A minibinder for DNA polymerase III subunit psi

The starting design was a helical minibinder of 70 residues, set against a helical patch on DNA polymerase III subunit psi from Avibacterium. All the structures and binding effects described here were computed, and none was measured in a laboratory.

Target sequence: MNRYQLLLQSMGIVQWKLVRPDSLKGSVNIPVNENIRLIIISETELLFSPLLRDILTSLDITQEQYLVINFDLIPHFKINHPVYYWFLNDDPEKIHQAQNYCRTFLDKWVSPRWERFMEDPVAKRNLWTQIQRKGL

Starting design: MTREEYENIREKRPFLFHILGEVTPEEEERLFQKLVRRYEEEKPFISEENFYDWMFDVGMEFRAEEAAKQ

This is the structural model for those sequences.
């Protein structure tokens, strides 16, 4: 079972057939559970850690209310309710392209890739500034 | 700022303090006293909109000061 299938199973989303990469163009529309309030879009996995826990606690978001999606997978998800989006990437073009699939949102935040964010106090301060501008 | 207010923020907004890492009880007491003093000095310029940014900035200053004591 590949990482994509493990992600889909962990979310309890619609079962679907294994599809070869060459045949996947525009064919998958994965629903997002209505209780999800935050979608984190990242190139790498965000393993649950004290940093992530502290961020979620400070946003009043439980472990059952967030989802991590790779930038390559976001076009395959159907998000039918407004959520917070947090984009983690050093490349602004990837963030811009991903935003095309994130049209219904409560707010959007941008940080460097997760590995850099973990080690950069300025990036953490910047995230707080983005969050506080809209209020929670 | 009261100690009760500080403890509540510590519990509800732990991300604000994450950059400090593990702190000893003595370091935490110094941080609290710094926050109390700075709040009294700056309160005409502290608002509901900027309070957490201000608190984060005081924490960053504290981290730098404690590191300089090595």
């Amino acid at each position: 079972m590949n990482r994509y299938q493990l992600l889909l199973q962990s979310m309890g989303i619609v079962q679907w057939k294994l599809v070869r990469p060459d045949s996947l163009k525009g064919s998958v529309n994965i629903p997002v559970n209505e209780n999800i309030r935050l979608i984190i879009i990242s190139e790498t996995e965000l393993l649950f850690s004290p940093l992530l826990r502290d961020i979620l606690t400070s946003l009043d978001i439980t472990q059952e209310q967030y989802l991590v999606i790779n930038f390559d997978l976001i076009p395959h998800f159907k998000i039918n309710h407004p959520v917070y989006y947090w984009f983690l990437n050093d490349d602004p073009e990837k963030i811009h392209q991903a935003q095309n699939y994130c049209r219904t949102f409560l707010d959007k935040w941008v940080s460097p890739r997760w590995e850099r964010f973990m080690e950069d106090p300025v990036a953490k301060r910047n995230l707080w500034t983005q969050i506080q501008r809209k209020g929670l | 700022m009261t100690r009760e207010e500080y403890e509540n923020i510590r519990e509800k907004r732990p991300f604000l303090f994450h950059i400090l890492g593990e702190v000893t009880p003595e370091e935490e007491e110094r941080l609290f006293q710094k926050l109390v003093r700075r709040y009294e000095e700056e309160k005409p310029f502290i608002s509901e909109e900027n309070f957490y940014d201000w608190m984060f900035d005081v924490g960053m200053e504290f981290r730098a000061e404690e590191a300089a004591k090595q």

The binder met the target mainly through its second and fourth helices. On helix 2, Phe15 sat among the target's Leu51, Ile55, Phe117, Lys124, Leu127 and Trp128, with Pro14, Leu16, His18 and Ile19 making contacts around it and Arg13 reaching in from the preceding loop. On helix 4, Tyr52 and Phe56 lay against the target, while Asp53 and Asp57 formed salt bridges with its Arg125. Each mutant was built on the current lead, the best design up to that point, and compared with it. The changes named are always in the binder.

1. The first mutant had valine in place of Pro14, and predicted affinity decreased sharply. The proline had rested against the target's Asp54, Thr57 and Ser58, whereas the mutant could not be placed on the target with confidence. Valine is similar in size but lacks the ring that restrains the backbone, which may have mattered at the start of helix 2.

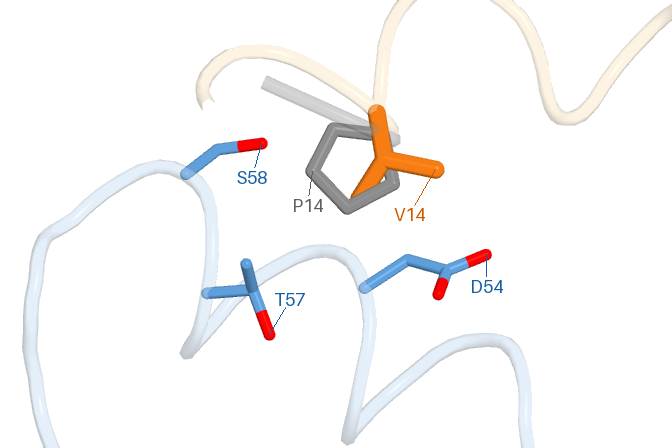
Valine in place of Pro14 near the target's Asp54, Thr57 and Ser58, with the old side chain in gray, the new one in orange and target residues in blue. Dashes in these pictures mark polar contacts in a single prediction; the discussion ignores those that don't recur across predictions.

2. Glutamate in place of Gln33, together with valine in place of Arg63, was predicted to be harmful. Position 33, on helix 3, had no lasting contact with the target in either form, and position 63, on helix 4, lost only a faint touch on the target's Pro121. These contacts did not explain the decrease.

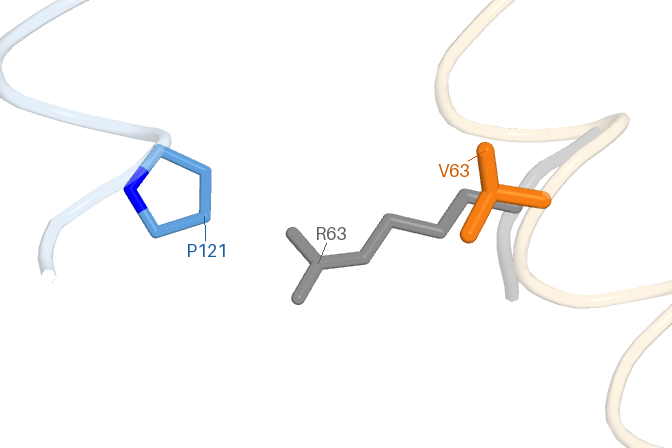
Valine in place of Arg63, shown with the target's Pro121.

3. With tyrosine in place of Arg13, predicted affinity increased. The arginine had leaned on the target's Ser58 and Trp128 and donated a hydrogen bond to the Ser58 backbone. Tyrosine gave up that bond but stayed against both residues, so a flat aromatic ring probably suited the surface beside the tryptophan better than a flexible, charged chain. This mutant became the current lead.

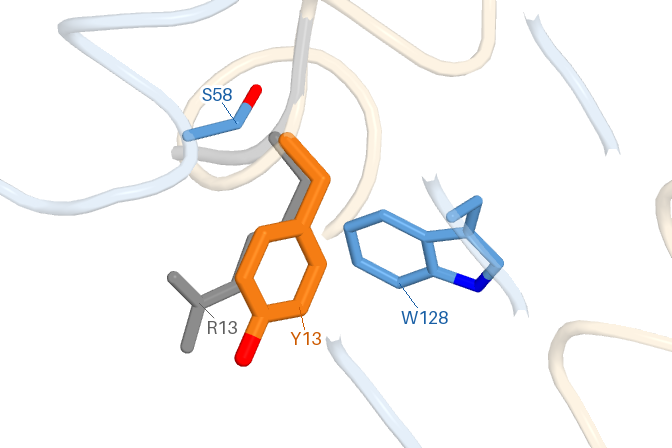
Tyrosine in place of Arg13, beside the target's Ser58 and Trp128.

4. Methionine in place of Phe15 was predicted to be harmless, though no improvement. It kept the backbone hydrogen bond to the target's Ser58 and the packing against Ile55, Leu127 and Trp128, while trading Leu51, Phe117 and Lys124 for Ser58 and Ile131. The binder's His18 also gained a hydrogen bond to the backbone of the target's Pro50. A long, flexible hydrophobic chain could apparently stand in for the ring, but the lead retained phenylalanine.

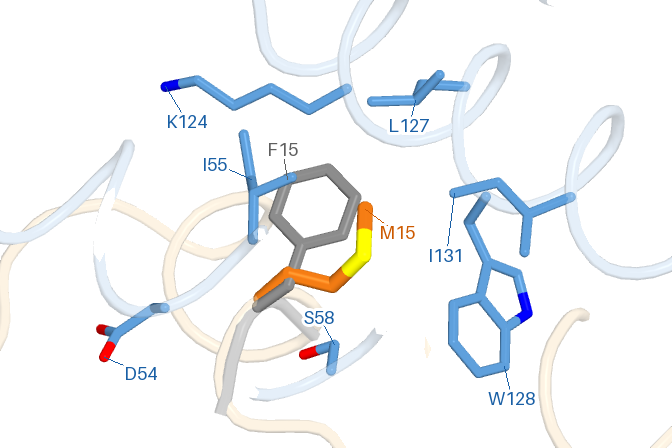
Methionine in place of Phe15, among target residues including Ile55, Leu127, Trp128 and Ile131.

5. The next mutant carried methionine in place of Leu16, serine in place of Asp57 and isoleucine in place of Met60, and its predicted affinity decreased. Position 16 still lay against the target's Trp128, position 60 shifted from its Pro121 to its Arg125, and the binder's Asp53 gained a hydrogen bond to its Thr129. Serine, however, only grazed Arg125 where aspartate had formed a salt bridge. Losing that charge was a plausible cause, although the changes were not separated.

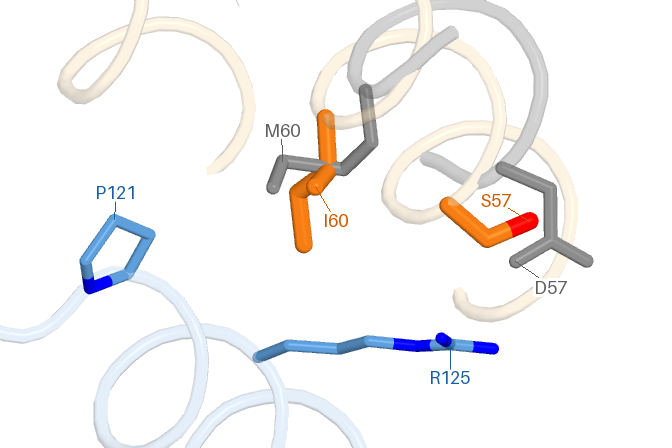
Isoleucine in place of Met60 and serine in place of Asp57, near the target's Pro121 and Arg125.

6. Glutamine in place of Asp57 and glutamate in place of Met60 were together predicted to be helpful. Position 57 again lost its salt bridge to the target's Arg125, but this time position 60, about a helical turn away, left the target's Pro121 and took over the pairing. The binder's His18 lost its packing against the target's Pro50. The arginine seemed able to accept an acidic partner from more than one position, and both changes entered the current lead.

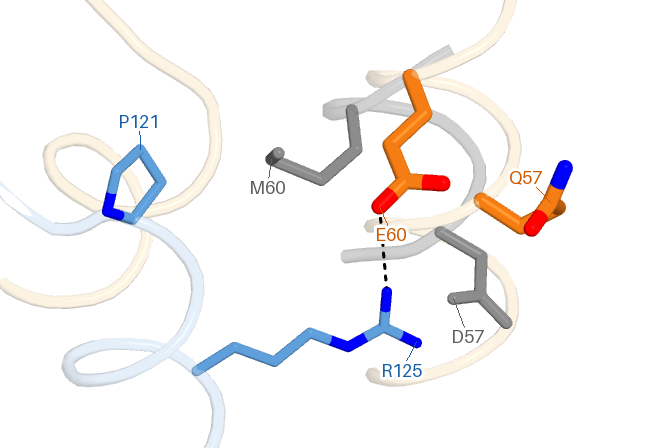
Glutamate in place of Met60 and glutamine in place of Asp57, near the target's Pro121 and Arg125.

7. Aspartate in place of Pro14 was predicted to be very harmful. The proline's fit against the target's Asp54, Thr57 and Ser58 gave way to an uncertain binding position. A negative charge near Asp54 could have been unwelcome, but neutral valine had fared badly too, which pointed to the loss of proline itself.

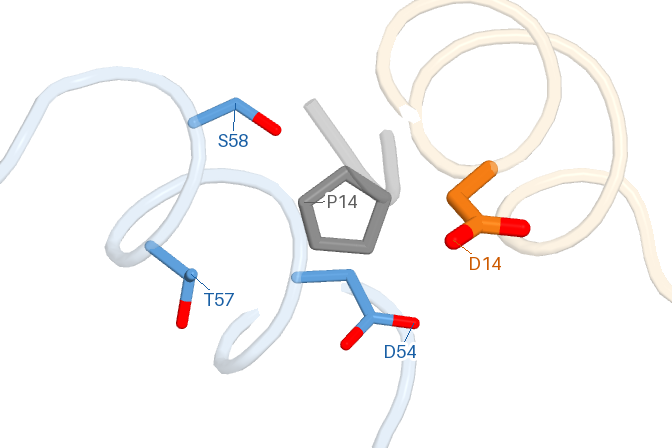
Aspartate in place of Pro14, laid onto the earlier design's pose beside the target's Asp54, Thr57 and Ser58.

8. With glutamine in place of Leu16 and phenylalanine in place of His18, predicted affinity decreased steeply, and no reliable complex emerged. Leucine had covered part of the target's Trp128, and histidine had touched its Leu51 and hydrogen bonded to its Asp54. Glutamine brought a polar group to a hydrophobic contact, and the phenylalanine side chain could not make that hydrogen bond, so either change might have been responsible.

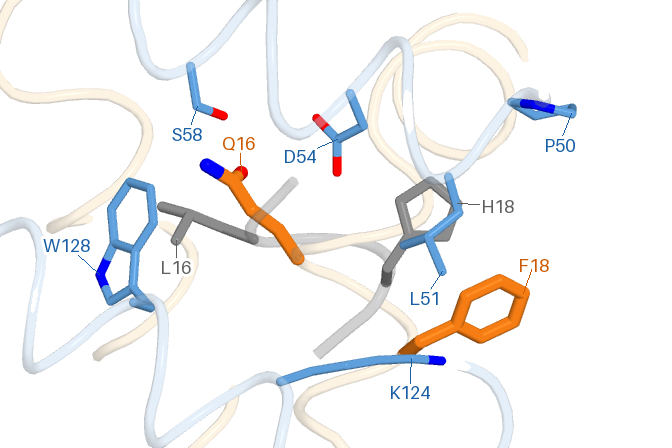
Phenylalanine in place of His18 and glutamine in place of Leu16, with target residues including Leu51, Asp54 and Trp128.

9. Histidine in place of Tyr13 left predicted affinity essentially unchanged. The smaller ring no longer packed against the target's Ser58 but remained on Trp128. That supported the idea that a ring beside the tryptophan was the useful feature here. Tyrosine stayed in the lead.

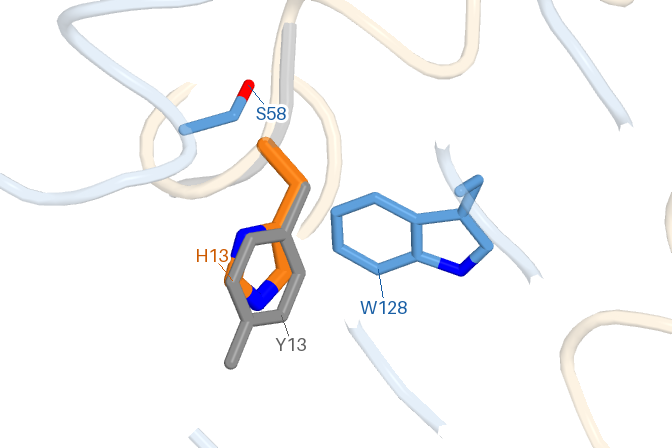
Histidine in place of Tyr13, shown with the target's Ser58 and Trp128.

10. Leucine in place of Lys12, paired with isoleucine in place of Leu16, was predicted to be harmless. Position 12, at the end of helix 1, only brushed the target's Thr57 and Ser58 before and after. Isoleucine met the target's Trp128 as leucine had, as might be expected of an equally large hydrophobic side chain. Neither change was kept.

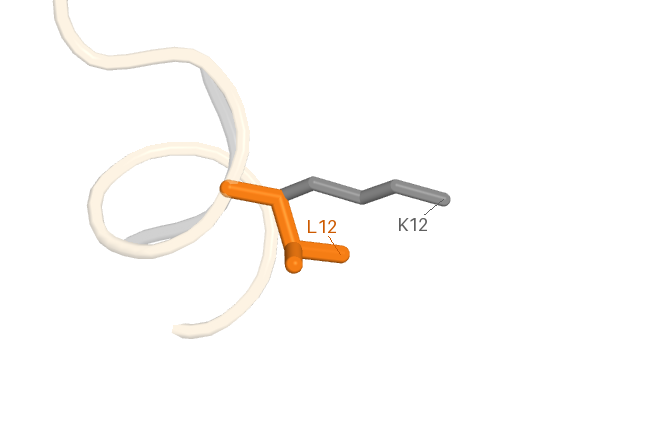
Leucine in place of Lys12, with no target residue near enough to be drawn.

11. This mutant combined alanine in place of Glu11, isoleucine in place of Leu16 and phenylalanine in place of Asp53, and predicted affinity decreased greatly. Position 11 remained at the fringe, near the target's Thr57, and position 16 stayed on its Trp128. Phenylalanine exchanged the salt bridge with the target's Arg125 for packing against Thr129 and Leu136, while the binder's Glu60 gained packing against the arginine. Because Ile16 had been tolerated in the previous mutant, the change at position 53 was the likeliest cause, though it was not isolated.

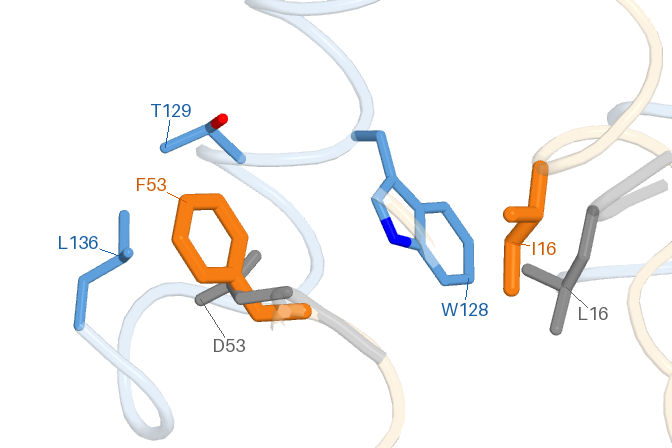
Phenylalanine in place of Asp53 and isoleucine in place of Leu16 near the target's Trp128, Thr129 and Leu136, with the old binder laid onto the new pose.

12. Tyrosine in place of Phe56 was predicted to be strongly harmful. The phenylalanine had lain against the target's Arg125 and Trp128. Tyrosine held on to the arginine but lost the tryptophan, and the salt bridge from the binder's Asp53 disappeared too. The added hydroxyl presumably found no room or no polar partner in this part of the interface.

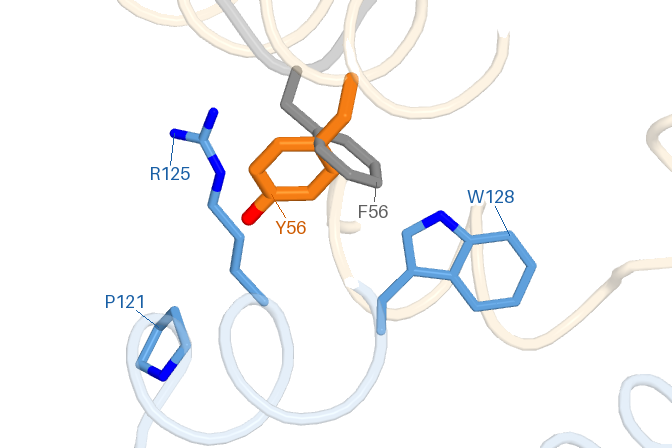
Tyrosine in place of Phe56, near the target's Pro121, Arg125 and Trp128.

13. Aspartate in place of Glu60 made no real difference to predicted affinity. The shorter acid still paired with the target's Arg125, although the binder's Asp53 lost its own bridge and its Arg63 came close to that like charge. Charge appeared to matter more than length at position 60, and losing the Asp53 bridge was evidently not always costly. The lead kept glutamate.

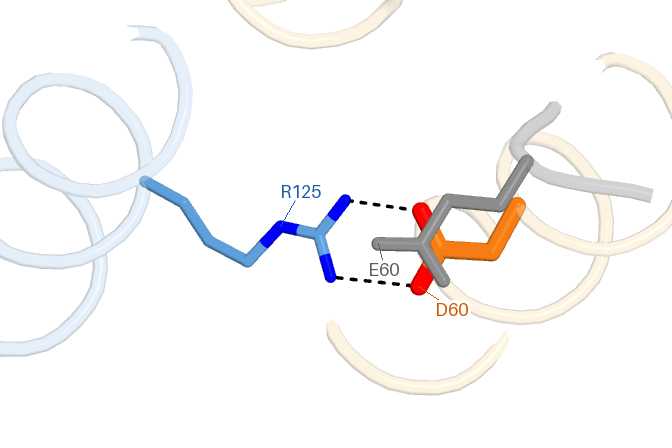
Aspartate in place of Glu60, next to the target's Arg125.

14. For the mutant with leucine in place of Phe15, leucine in place of Tyr52 and proline in place of Asp53, predicted affinity decreased by a wide margin. Leu15 retained the target's Ile55 and Trp128 and the backbone bond to Ser58, but no longer reached Leu51, Phe117, Lys124 or Leu127. Leu52 only skimmed Trp128, where tyrosine had packed. Pro53 gave up the salt bridge to the target's Arg125 and may have strained helix 4. The arginine also lost contact with the binder's Phe56 and came near its Arg63. With so much disturbed, no single change could be blamed.

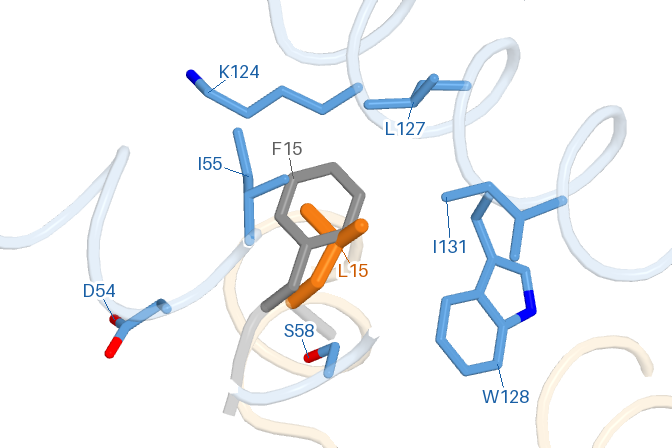
Leucine in place of Phe15, among target residues including Ile55, Lys124, Leu127 and Trp128.

15. Glutamine in place of Lys12, tyrosine in place of Leu16 and lysine in place of Glu49 were jointly predicted to be very harmful. Positions 12 and 49 made only glancing contacts before and after, the latter moving from the target's Leu136 to its Lys134. Tyr16 lost the target's Trp128, the binder's Pro14 slipped off the target's Ser58, and the Asp53 salt bridge vanished. Tyrosine may have been too bulky for position 16, though the charge reversal at position 49 could also have contributed.

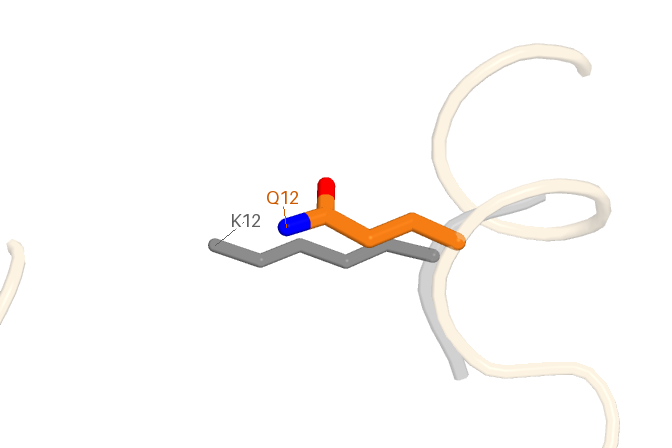
Glutamine in place of Lys12, with no target residue close enough to appear.

16. With valine in place of Phe17, lysine in place of Gln33 and methionine in place of Glu60, predicted affinity decreased sharply. Positions 17 and 33 had no consistent target contact in either form. Methionine abolished the salt bridge from position 60, leaving neither it nor position 57 with an acid for the target's Arg125. The binder's Phe56 also lost the target's Trp128. The missing charge offered one explanation, and altered packing within the binder around position 17 offered another.

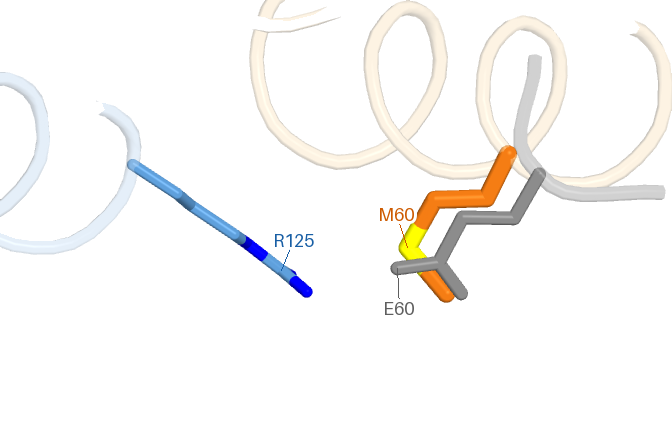
Methionine in place of Glu60, shown with the target's Arg125.

17. Phenylalanine in place of Pro14 was predicted to be severely harmful. Where proline had nestled against the target's Asp54, Thr57 and Ser58, the mutant yielded no trustworthy arrangement. Small hydrophobic, acidic and aromatic replacements had now all fared alike, suggesting a need for proline's particular shape and backbone restraint.

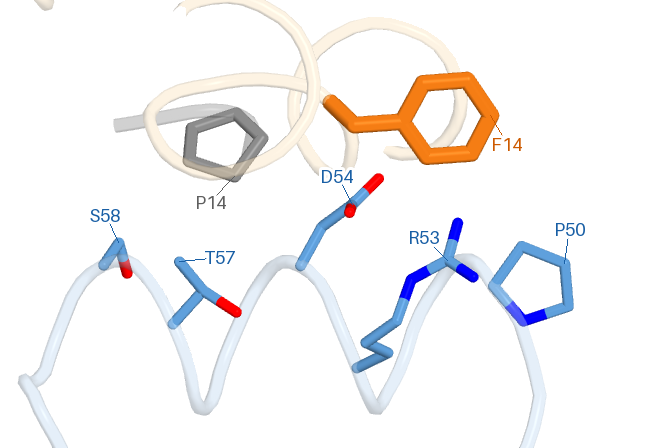
Phenylalanine in place of Pro14, near the target's Pro50, Arg53, Asp54, Thr57 and Ser58.

18. The next mutant had tyrosine in place of Val23, aspartate in place of Gln57 and lysine in place of Ala64, and predicted affinity increased. The restored Asp57 regained its salt bridge with the target's Arg125, while the binder's Glu60 lost its own. Neither position 23, in a loop, nor position 64, on helix 4, held a contact with the target before or after. Having acids at both 57 and 60 may have helped, but effects within the binder could not be excluded. All three changes passed into the current lead.

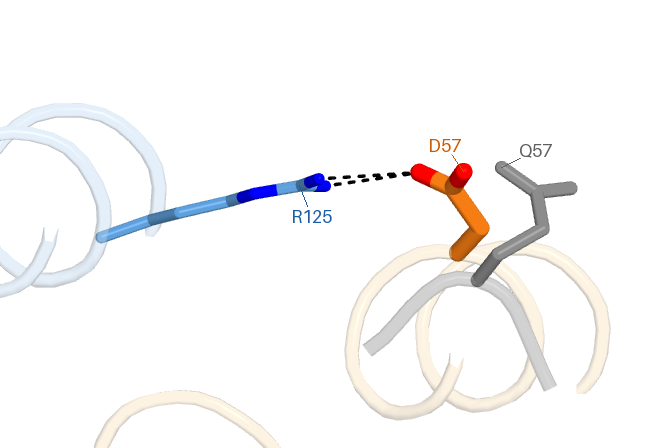
Aspartate in place of Gln57, beside the target's Arg125.

19. Arginine in place of Lys12 was predicted to be harmless and brought no gain. Both side chains were long and positively charged, and both made only slight contact with the target's Thr57 and Ser58. The lead kept lysine.

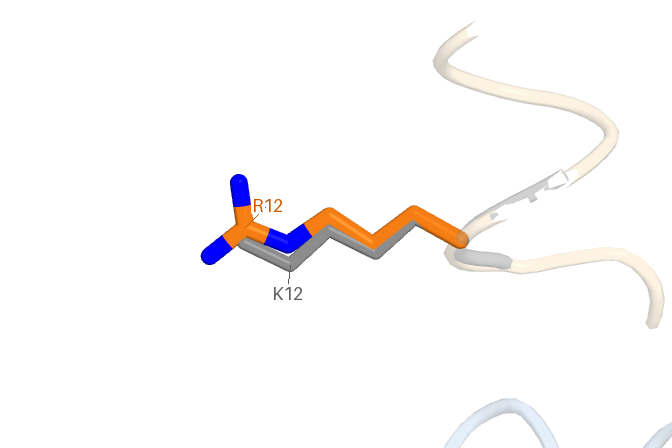
Arginine in place of Lys12, with no target residue within drawing range.

The best design overall was mutant 18: MTREEYENIREKYPFLFHILGEYTPEEEERLFQKLVRRYEEEKPFISEENFYDWMFDVGEEFRKEEAAKQ

It differed from the start by Tyr13, Tyr23, Glu60 and Lys64, with Asp57 removed and later restored. Its interface was modelled with confidence, and its predicted affinity was far higher than that of the starting design.

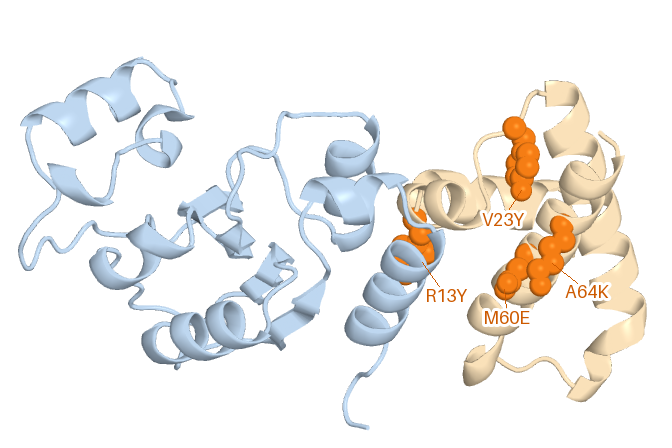
The whole final complex, with the target in pale blue, the binder in pale orange and the side chains that differ from the start as orange spheres.

What the predictions favored for this target was close hydrophobic packing around its Trp128 and neighboring nonpolar residues. On the binder, that meant an aromatic ring at position 13, proline at 14, phenylalanine or methionine at 15, leucine or isoleucine at 16, and phenylalanine at 56. His18, hydrogen bonded to the target's Asp54, and the packing of Ile19 and Tyr52 completed the surface, though none was tested alone. The predictions also favored acids on helix 4 facing the target's Arg125: the best design had them at 53, 57 and 60, with Asp53 and Asp57 forming the salt bridges. Position 12, at the edge, offered little to gain.

The clearest things to avoid were replacing Pro14 and adding a hydroxyl to Phe56. On the weaker evidence of combined changes, the predictions also disfavored glutamine or tyrosine at position 16, a nonpolar residue at 53, and leaving both 57 and 60 without an acid.